User: A phenylalanine on a helix of thioredoxin-dependent peroxiredoxin sits surrounded by side chains from a nanobody. How do the two proteins meet?

Target: MIASGSQAPSFSLPGTDGNSIGRYDLSEYTEKGTVVLLFYPFDFSPVCTAELCGFRDSEWLTFTPDLDVFGVSTDSAFAHRTFIQQNDLPFPLLSDRDGRVSEQYGVLYEELEGHPNVSKRAVFVIDDDRTVQYAWEADEYTIDPDIDEVHRAVEELASVEV

Starting nanobody: EVQLVESGGGVVQPGRSLRLSCAASGFTISDSWMHWVRQAPGKGLEWIGYISKDGYLFYNPSLKSLVTISRDDSTNTLYLQMNSLRAEDTAIYYCAKEVGKDEEPEDDDAFFYWGKGTLVTVSS

The two are predicted to dock like this:
């Protein structure tokens, strides 16, 4: 896993906001402010659903100015769109199909439960200089991130109360 | 040139089964991520599932118990088996090929090659 203080690798990935499939470039969003990346193994799994719905239900995502949140997995953008629609997720999901971005961040399983190239469960908070300010990786793929800890990392970058 | 031709659609009675085919040409089906997608009248696209190039199957949870995706590498053909068909399964069914990582899209909207679709009408 890349460490806090490292430069976040840039990328351009297919993804979806639940309506259309498009392309998402990290640098466009870091130019605007703080980016949170939520890497996770599988769309529709109970653990991944609980994680992303936990972030969905976190009001500070809505109230924090200049904050963009993206989920990242190796699932197809079609699967992502269905996952967003079924769970009313308020942030885009990005499709790292070959696992290259996950590998650059140091959060790739070469194989998990028989599936090649699966993203680990991890969270990165990236500032407007594309510097990683918070990095977390689950000890086991069934362990969800501490959302309050992520919230605090975001607040330290934002000068405006959540 | 990539071509996808769906077949096997038609009018069926509720409760019956139907198998759709997607004949692929211009590429090897086992080298690609292949999808089935449907569009009911007046509705948006609904993703059914996909088969990875390694043969792993992924399904829309809402449809998982009703459908089975398979492929035959010797005939370069993708299949969708549908069981216990209901009136709400009336739709145009499309197969789709993901654009490969070595095939950069011409624009941001060109992520898939699509077939022309086959109509399934479930009517009593």
């Amino acid at each position: 896993m890349i460490a806090s203080g490292s430069q976040a690798p840039s990328f351009s990935l297919p993804g979806t906001d639940g309506n259309s499939i498009g392309r998402y470039d990290l640098s466009e969003y870091t130019e605007k402010g703080t980016v949170v990346l939520l890497f996770y193994p599988f769309d529709f799994s109970p653990v991944c659903t609980a994680e992303l719905c936990g972030f969905r239900d976190s009001e500070w995502l809505t109230f924090t100015p200049d904050l963009d949140v993206f989920g990242v997995s190796t699932d197809s953008a079609f699967a992502h769109r269905t996952f967003i629609q079924q769970n009313d997720l308020p942030f885009p999901l990005l499709s790292d199909r070959d696992g290259r971005v996950s590998e650059q961040y140091g959060v790739l399983y070469e194989e998990l439960e028989g599936h090649p190239n699966v993203s680990k469960r991890a969270v990165f908070v990236i500032d407007d200089d594309r510097t990683v300010q918070y990095a977390w990786e689950a000890d086991e793929y069934t362990i969800d991130p501490d959302i309050d800890e992520v919230h605090r990392a975001v607040e330290e970058l934002a000068s405006v109360e959540v | 040139e990539v071509q996808l031709v769906e077949s096997g659609g038609g009018v069926v009675q509720p409760g019956r089964s139907l198998r759709l085919s997607c004949a692929a040409s211009g590429f090897t089906i086992s080298d690609s991520w292949m999808h089935w997608v449907r569009q009911a009248p007046g509705k948006g696209l609904e993703w059914i599932g996909y088969i990875s190039k390694d043969g792993y199957l992924f399904y829309n949870p809402s449809l998982k118990s009703l459908v089975t995706i398979s492929r035959d590498d010797s005939t370069n053909t993708l299949y969708l088996q549908m069981n216990s068909l209901r009136a709400e399964d009336t739709a145009i069914y499309y197969c789709a090929k993901e654009v490969g990582k070595d095939e950069e899209p011409e624009d941001d909207d060109a992520f898939f090659y699509w077939g022309k679709g086959t109509l399934v009408t479930v009517s009593s």

Reply: That residue is target F78, enclosed by binder H35, V37, W47, F112 and W114. Nearby, CDR2 meets the target's G114–P116 loop, while CDR3 reaches R97 and the I21–R23 strand. Numbering runs sequentially along each chain, not by an antibody scheme. All structures and binding effects here are predicted rather than measured.

User: Call the best design so far the parent. What about F to Y at binder position 58, which rests against target H115?

Reply: The mutation is computed to be unfavorable. No reliable pose emerges, so contacts cannot explain the cost of the added hydroxyl.

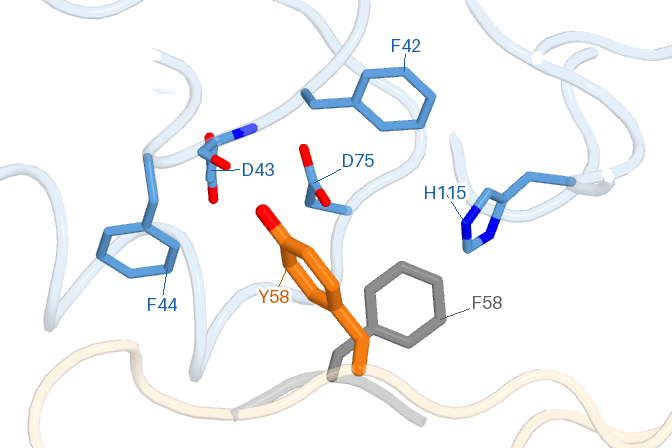
F (gray) to Y (orange) at position 58, with target residues including F44, D75 and H115 in blue. Here and below, any dashes link polar atoms that lie close in one sampled model; the discussion ignores those that don't recur across predictions.

User: And F to D at position 111, where the CDR3 ring covers target P14, I21, G22 and R23?

Reply: It is predicted to impair binding, and the binder's placement becomes uncertain. A short, charged side chain probably cannot replace the ring's nonpolar packing, even with an arginine nearby.

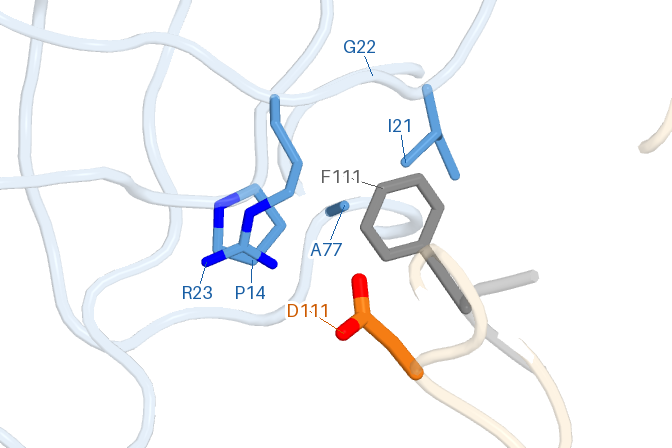
F to D at position 111, beside target P14 and I21–R23.

User: Y to K at position 59? This CDR2 tyrosine only grazes target F44.

Reply: The candidate underperforms in silico and has no dependable pose. So slight a contact does not explain why.

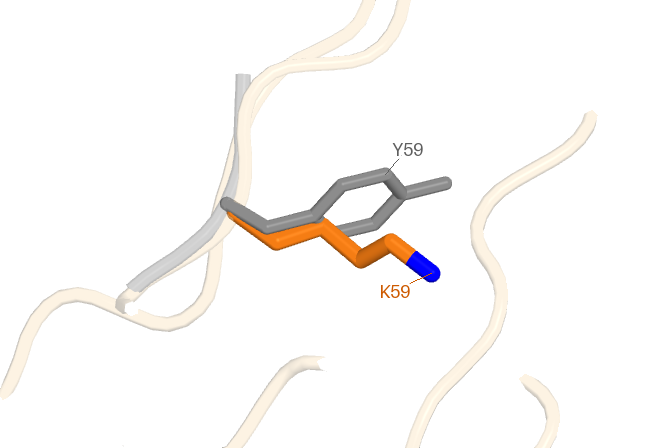
Y to K at position 59, with no target residue close enough to draw.

User: Y to S at position 50, where CDR2 presses on target S76?

Reply: This is predicted to boost binding greatly, and the candidate becomes the parent. S50 just brushes S76, and binder E98 loses its hydrogen bond to that residue. A gain despite reduced contact suggests that the tyrosine crowds this spot.

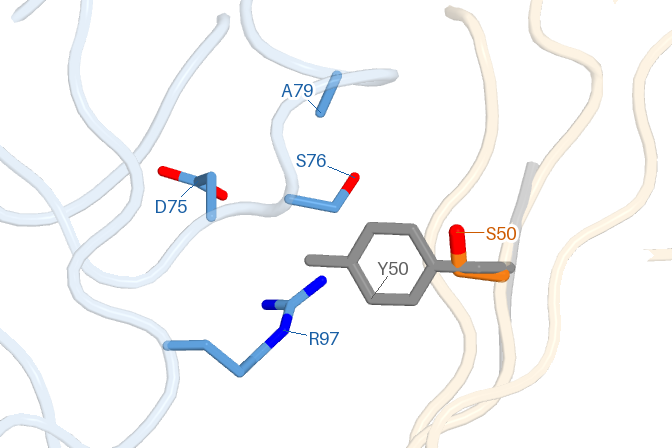
Y to S at position 50, near target D75, S76, A79 and R97.

User: What about F to W at position 111, over target P14 and I21–R23?

Reply: It is predicted to be tolerated, without gain, so the parent stays. W111 keeps P14 and R23 but leaves I21 and G22, while binder D108 gains a salt bridge to R23. These changes may offset each other.

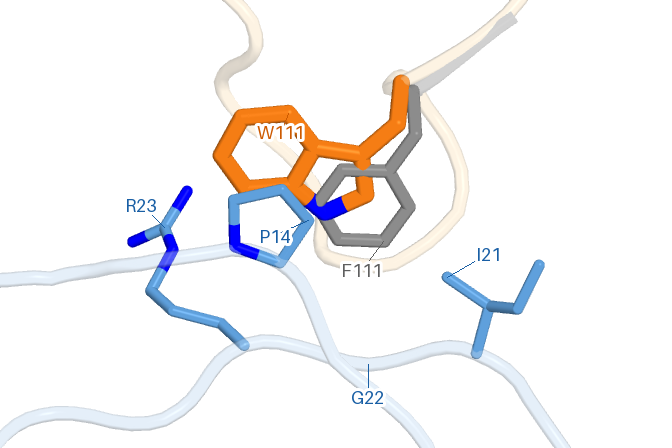
F to W at position 111, beside target P14 and I21–R23.

User: K to P at position 101? The CDR3 lysine hardly reaches target D98.

Reply: The candidate outperforms the parent in silico and replaces it. P101 lies against D98, and binder D102 gains a salt bridge to target R100. Proline restricts the backbone, which may hold the loop in a shape suited to both contacts.

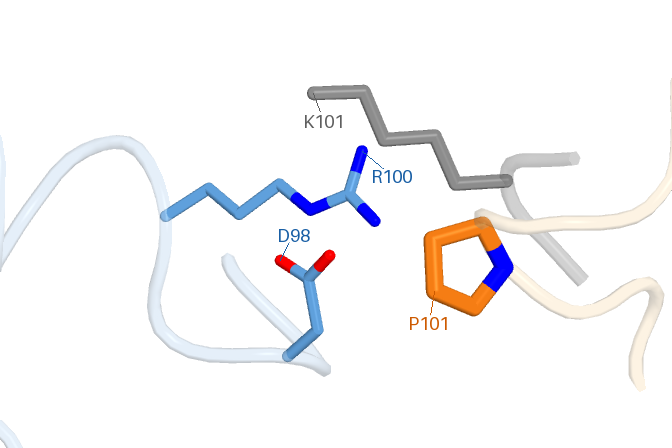
K to P at position 101, near target D98 and R100.

User: H to M at position 35, a CDR1 contact with target F78?

Reply: That is predicted to be damaging. M35 still meets F78, and binder L45 joins it, so the contacts offer no clear cause. The flat histidine ring may fit better than a flexible chain.

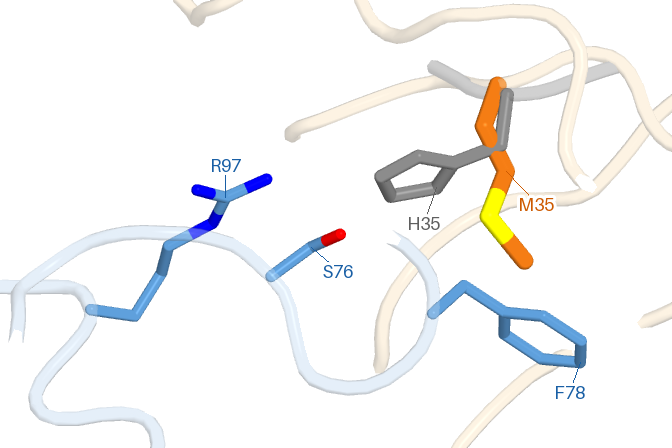
H to M at position 35, near target S76, F78 and R97.

User: E to P at position 104, a CDR3 residue with no lasting target contact?

Reply: The computed effect is neutral, and the parent stays. Proline makes no stable contact either, presumably because this part of the loop lies outside the interface.

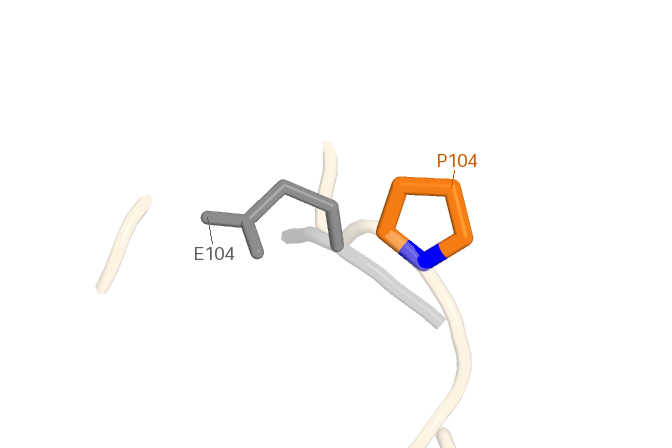
E to P at position 104, with no target residue within drawing range.

User: F to Y at position 112, where CDR3 leans on target F78?

Reply: This is predicted to diminish binding. Y112 still touches F78, leaving the loss unexplained by contacts.

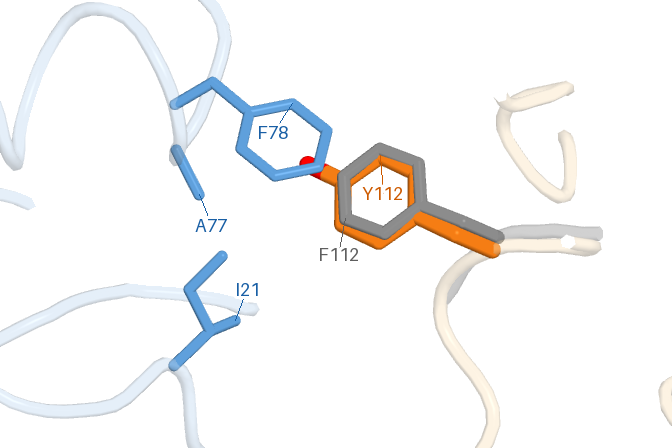
F to Y at position 112, near target I21, A77 and F78.

User: Now a combination: I to F at position 29, W to Y at 33, F to Y at 58 and P to V at 105. W33 in CDR1 contacts target R97 and F58 contacts H115, while I29 in CDR1 and P105 in CDR3 have no regular partner.

Reply: The set is predicted to be advantageous, and all four mutations enter the parent. Y33 stays against R97, and Y58 adds a hydrogen bond to its packing with H115. F29 and V105 remain without partners, and binder L45 loses a backbone hydrogen bond to target R81. No single mutation can take the credit. Since Y58 alone is unfavorable in the starting design, its effect may depend on its neighbors.

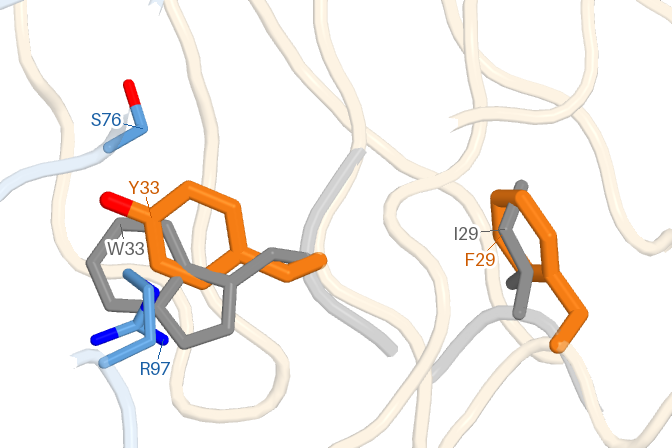
W to Y at position 33 and I to F at position 29, with target S76 and R97.

User: F to L at position 111, still covering target P14 and I21–R23?

Reply: Predicted binding is about unchanged, so F111 stays. Leucine reaches the same residues, though binder D108 loses a backbone hydrogen bond to R23. This patch appears to need hydrophobic bulk more than an aromatic ring.

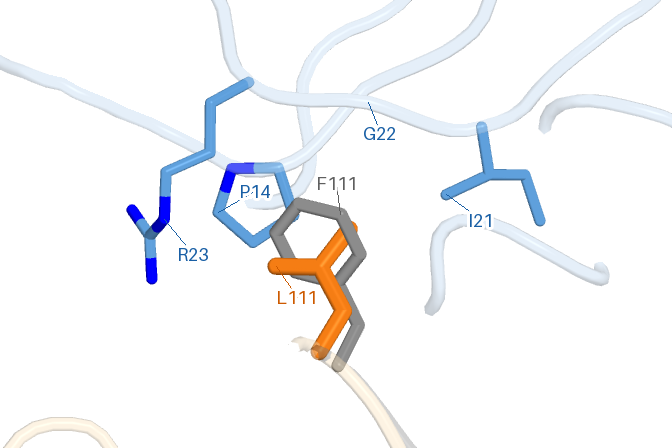
F to L at position 111, against target P14 and I21–R23.

User: Consider H to I at position 35, Y to N at 56, Y to D at 58 and P to R at 101. On the target, H35 meets F78, Y58 hydrogen-bonds to H115, and P101 touches D98. Y56 in CDR2 lies along G114–P116, hydrogen-bonding to the G114 backbone.

Reply: Together they are computed to be strongly unfavorable. I35 keeps F78, but N56 retains only H115, and D58 sits near the like charge of target D75. R101 forms salt bridges with target D96 and D98 but also approaches positive R100. Lost loop packing and repulsion plausibly outweigh the gains, though no mutation is isolated.

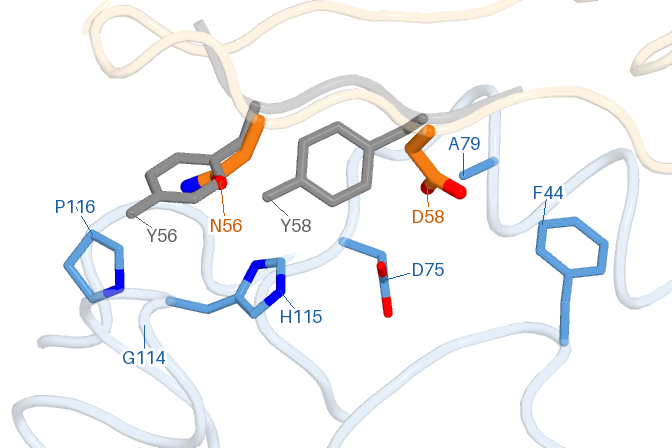
Y to N at position 56 and Y to D at position 58, near target D75 and G114–P116.

User: What about Y to F at position 33, S to G at 50, D to P at 54 and Y to G at 59? Y33 rests on target R97, and the three CDR2 residues skim S76, P116 and F44, respectively.

Reply: This candidate is predicted to impair binding severely. F33 keeps R97, G50 loses S76, P54 settles against P116, and G59 still skims F44. Binder Y56, though unmutated, loses its hydrogen bond and its packing with G114 and P116. A proline and two glycines may reshape CDR2 enough to dislodge it.

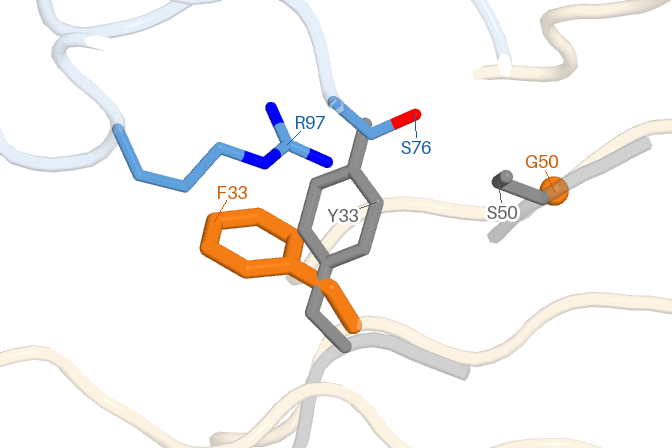
Y to F at position 33 and S to G at position 50, near target S76 and R97.

User: And S to L at position 50, Y to T at 56, E to Y at 98 and P to N at 101? S50 brushes target S76, Y56 holds G114–P116, E98 in CDR3 forms a salt bridge with R97, and P101 meets D98.

Reply: It underperforms in silico by a wide margin, with no trustworthy pose. Renewed bulk at 50 and removal of the charge at 98 are possible causes, but the four effects cannot be separated.

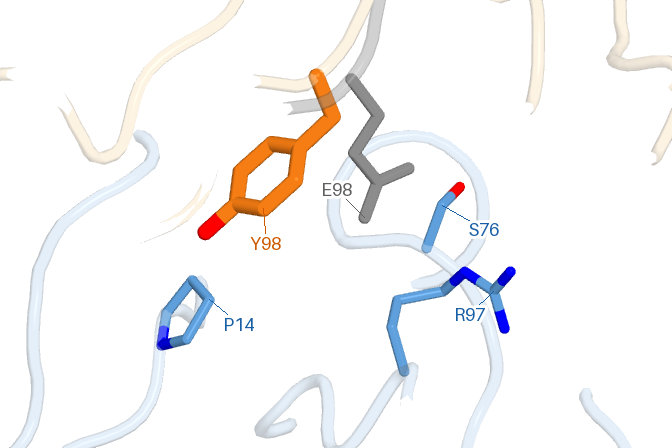
E to Y at position 98, laid onto the parent's pose near target P14, S76 and R97.

User: S to G at position 50, Y to L at 56, Y to I at 58 and D to F at 102? Their current target partners are S76, G114–P116, H115 and R100, respectively.

Reply: The combination is predicted to be tolerated, and the parent stays. G50 and F102 make no persistent contact, L56 touches H115, and I58 shifts to target F44. Some CDR3 contacts disappear, while binder N60 and A96 gain packing with target T82 and F78. The new packing may compensate for the lost polar bonds.

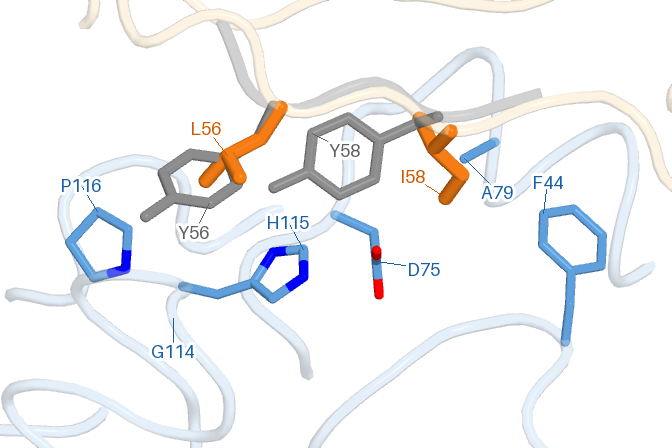
Y to L at position 56 and Y to I at position 58, near target F44 and G114–P116.

User: Y to A at position 58 alone? The tyrosine both touches and hydrogen-bonds to target H115.

Reply: It comes out about level in silico, so Y58 stays. Alanine loses H115, while binder L45 gains a backbone hydrogen bond to target R81 and N60 meets T82, among other shifts. The bond to H115 therefore seems dispensable.

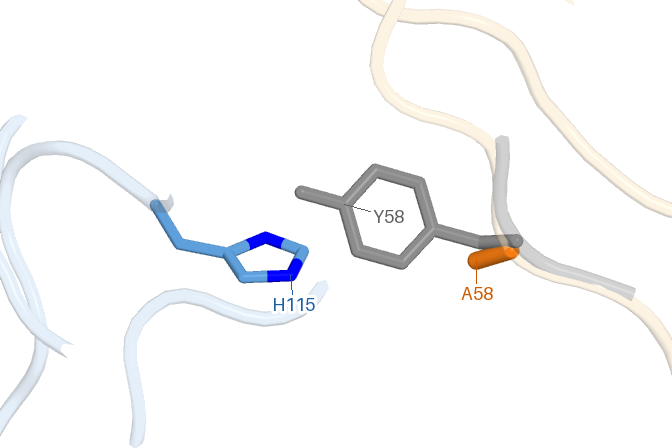
Y to A at position 58, with target H115.

User: F to Y at position 112 in this parent, where the ring contacts target I21 and F78?

Reply: Here it is computed to be neutral and is not kept. Y112 retains both contacts, binder L45 gains its backbone bond to R81, and Y58 loses its bond to H115. The extra hydroxyl shows no benefit in either background.

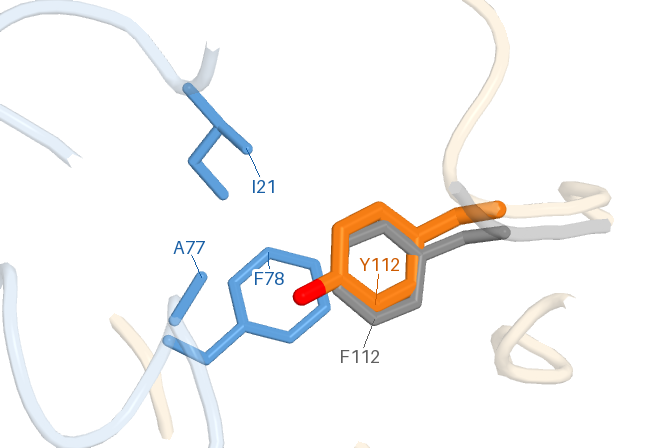
F to Y at position 112, beside target I21, A77 and F78.

User: Which design is best overall, and what does this target want?

Reply: The best carries F29, Y33, S50, Y58, P101 and V105. It far outperforms the starting nanobody in silico, and its interface is predicted with confidence.

Final sequence: EVQLVESGGGVVQPGRSLRLSCAASGFTFSDSYMHWVRQAPGKGLEWIGSISKDGYLYYNPSLKSLVTISRDDSTNTLYLQMNSLRAEDTAIYYCAKEVGPDEEVEDDDAFFYWGKGTLVTVSS

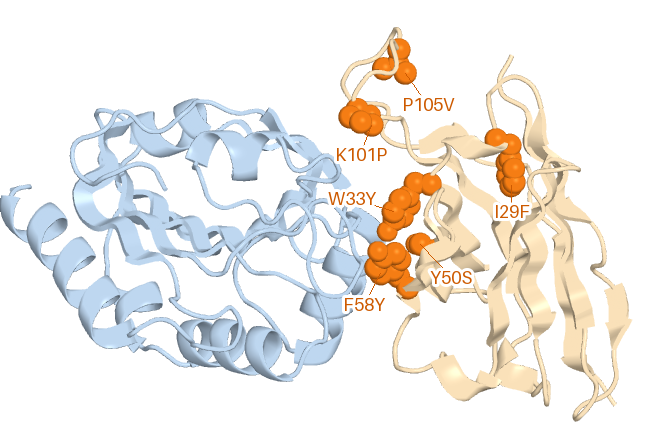
The whole final complex, with the target pale blue, the binder pale orange and side chains that differ from the start as orange spheres.

The predictions favor a largely aromatic enclosure for target F78, built from binder H35, V37, W47, F112 and W114, and a hydrophobic residue at 111, whether F, L or W, over target P14 and R23. They also favor a small side chain at 50 and proline at 101, the two gains traceable to single mutations.

Around that core, binder Y33 and E98 hold target R97, N60 and S62 hydrogen-bond to Q86, and D102 and D109 pair with R100 and R23, although D102 can be replaced in one combination. Position 56 seems to suit tyrosine or leucine against target H115, while 58 accepts even alanine.

The predictions argue against tyrosine at 50, aspartate at 111, methionine at 35 and lysine at 59. More tentatively, since the evidence comes from combinations, they discourage placing an acid beside target D75 or adding several glycines and a proline to CDR2.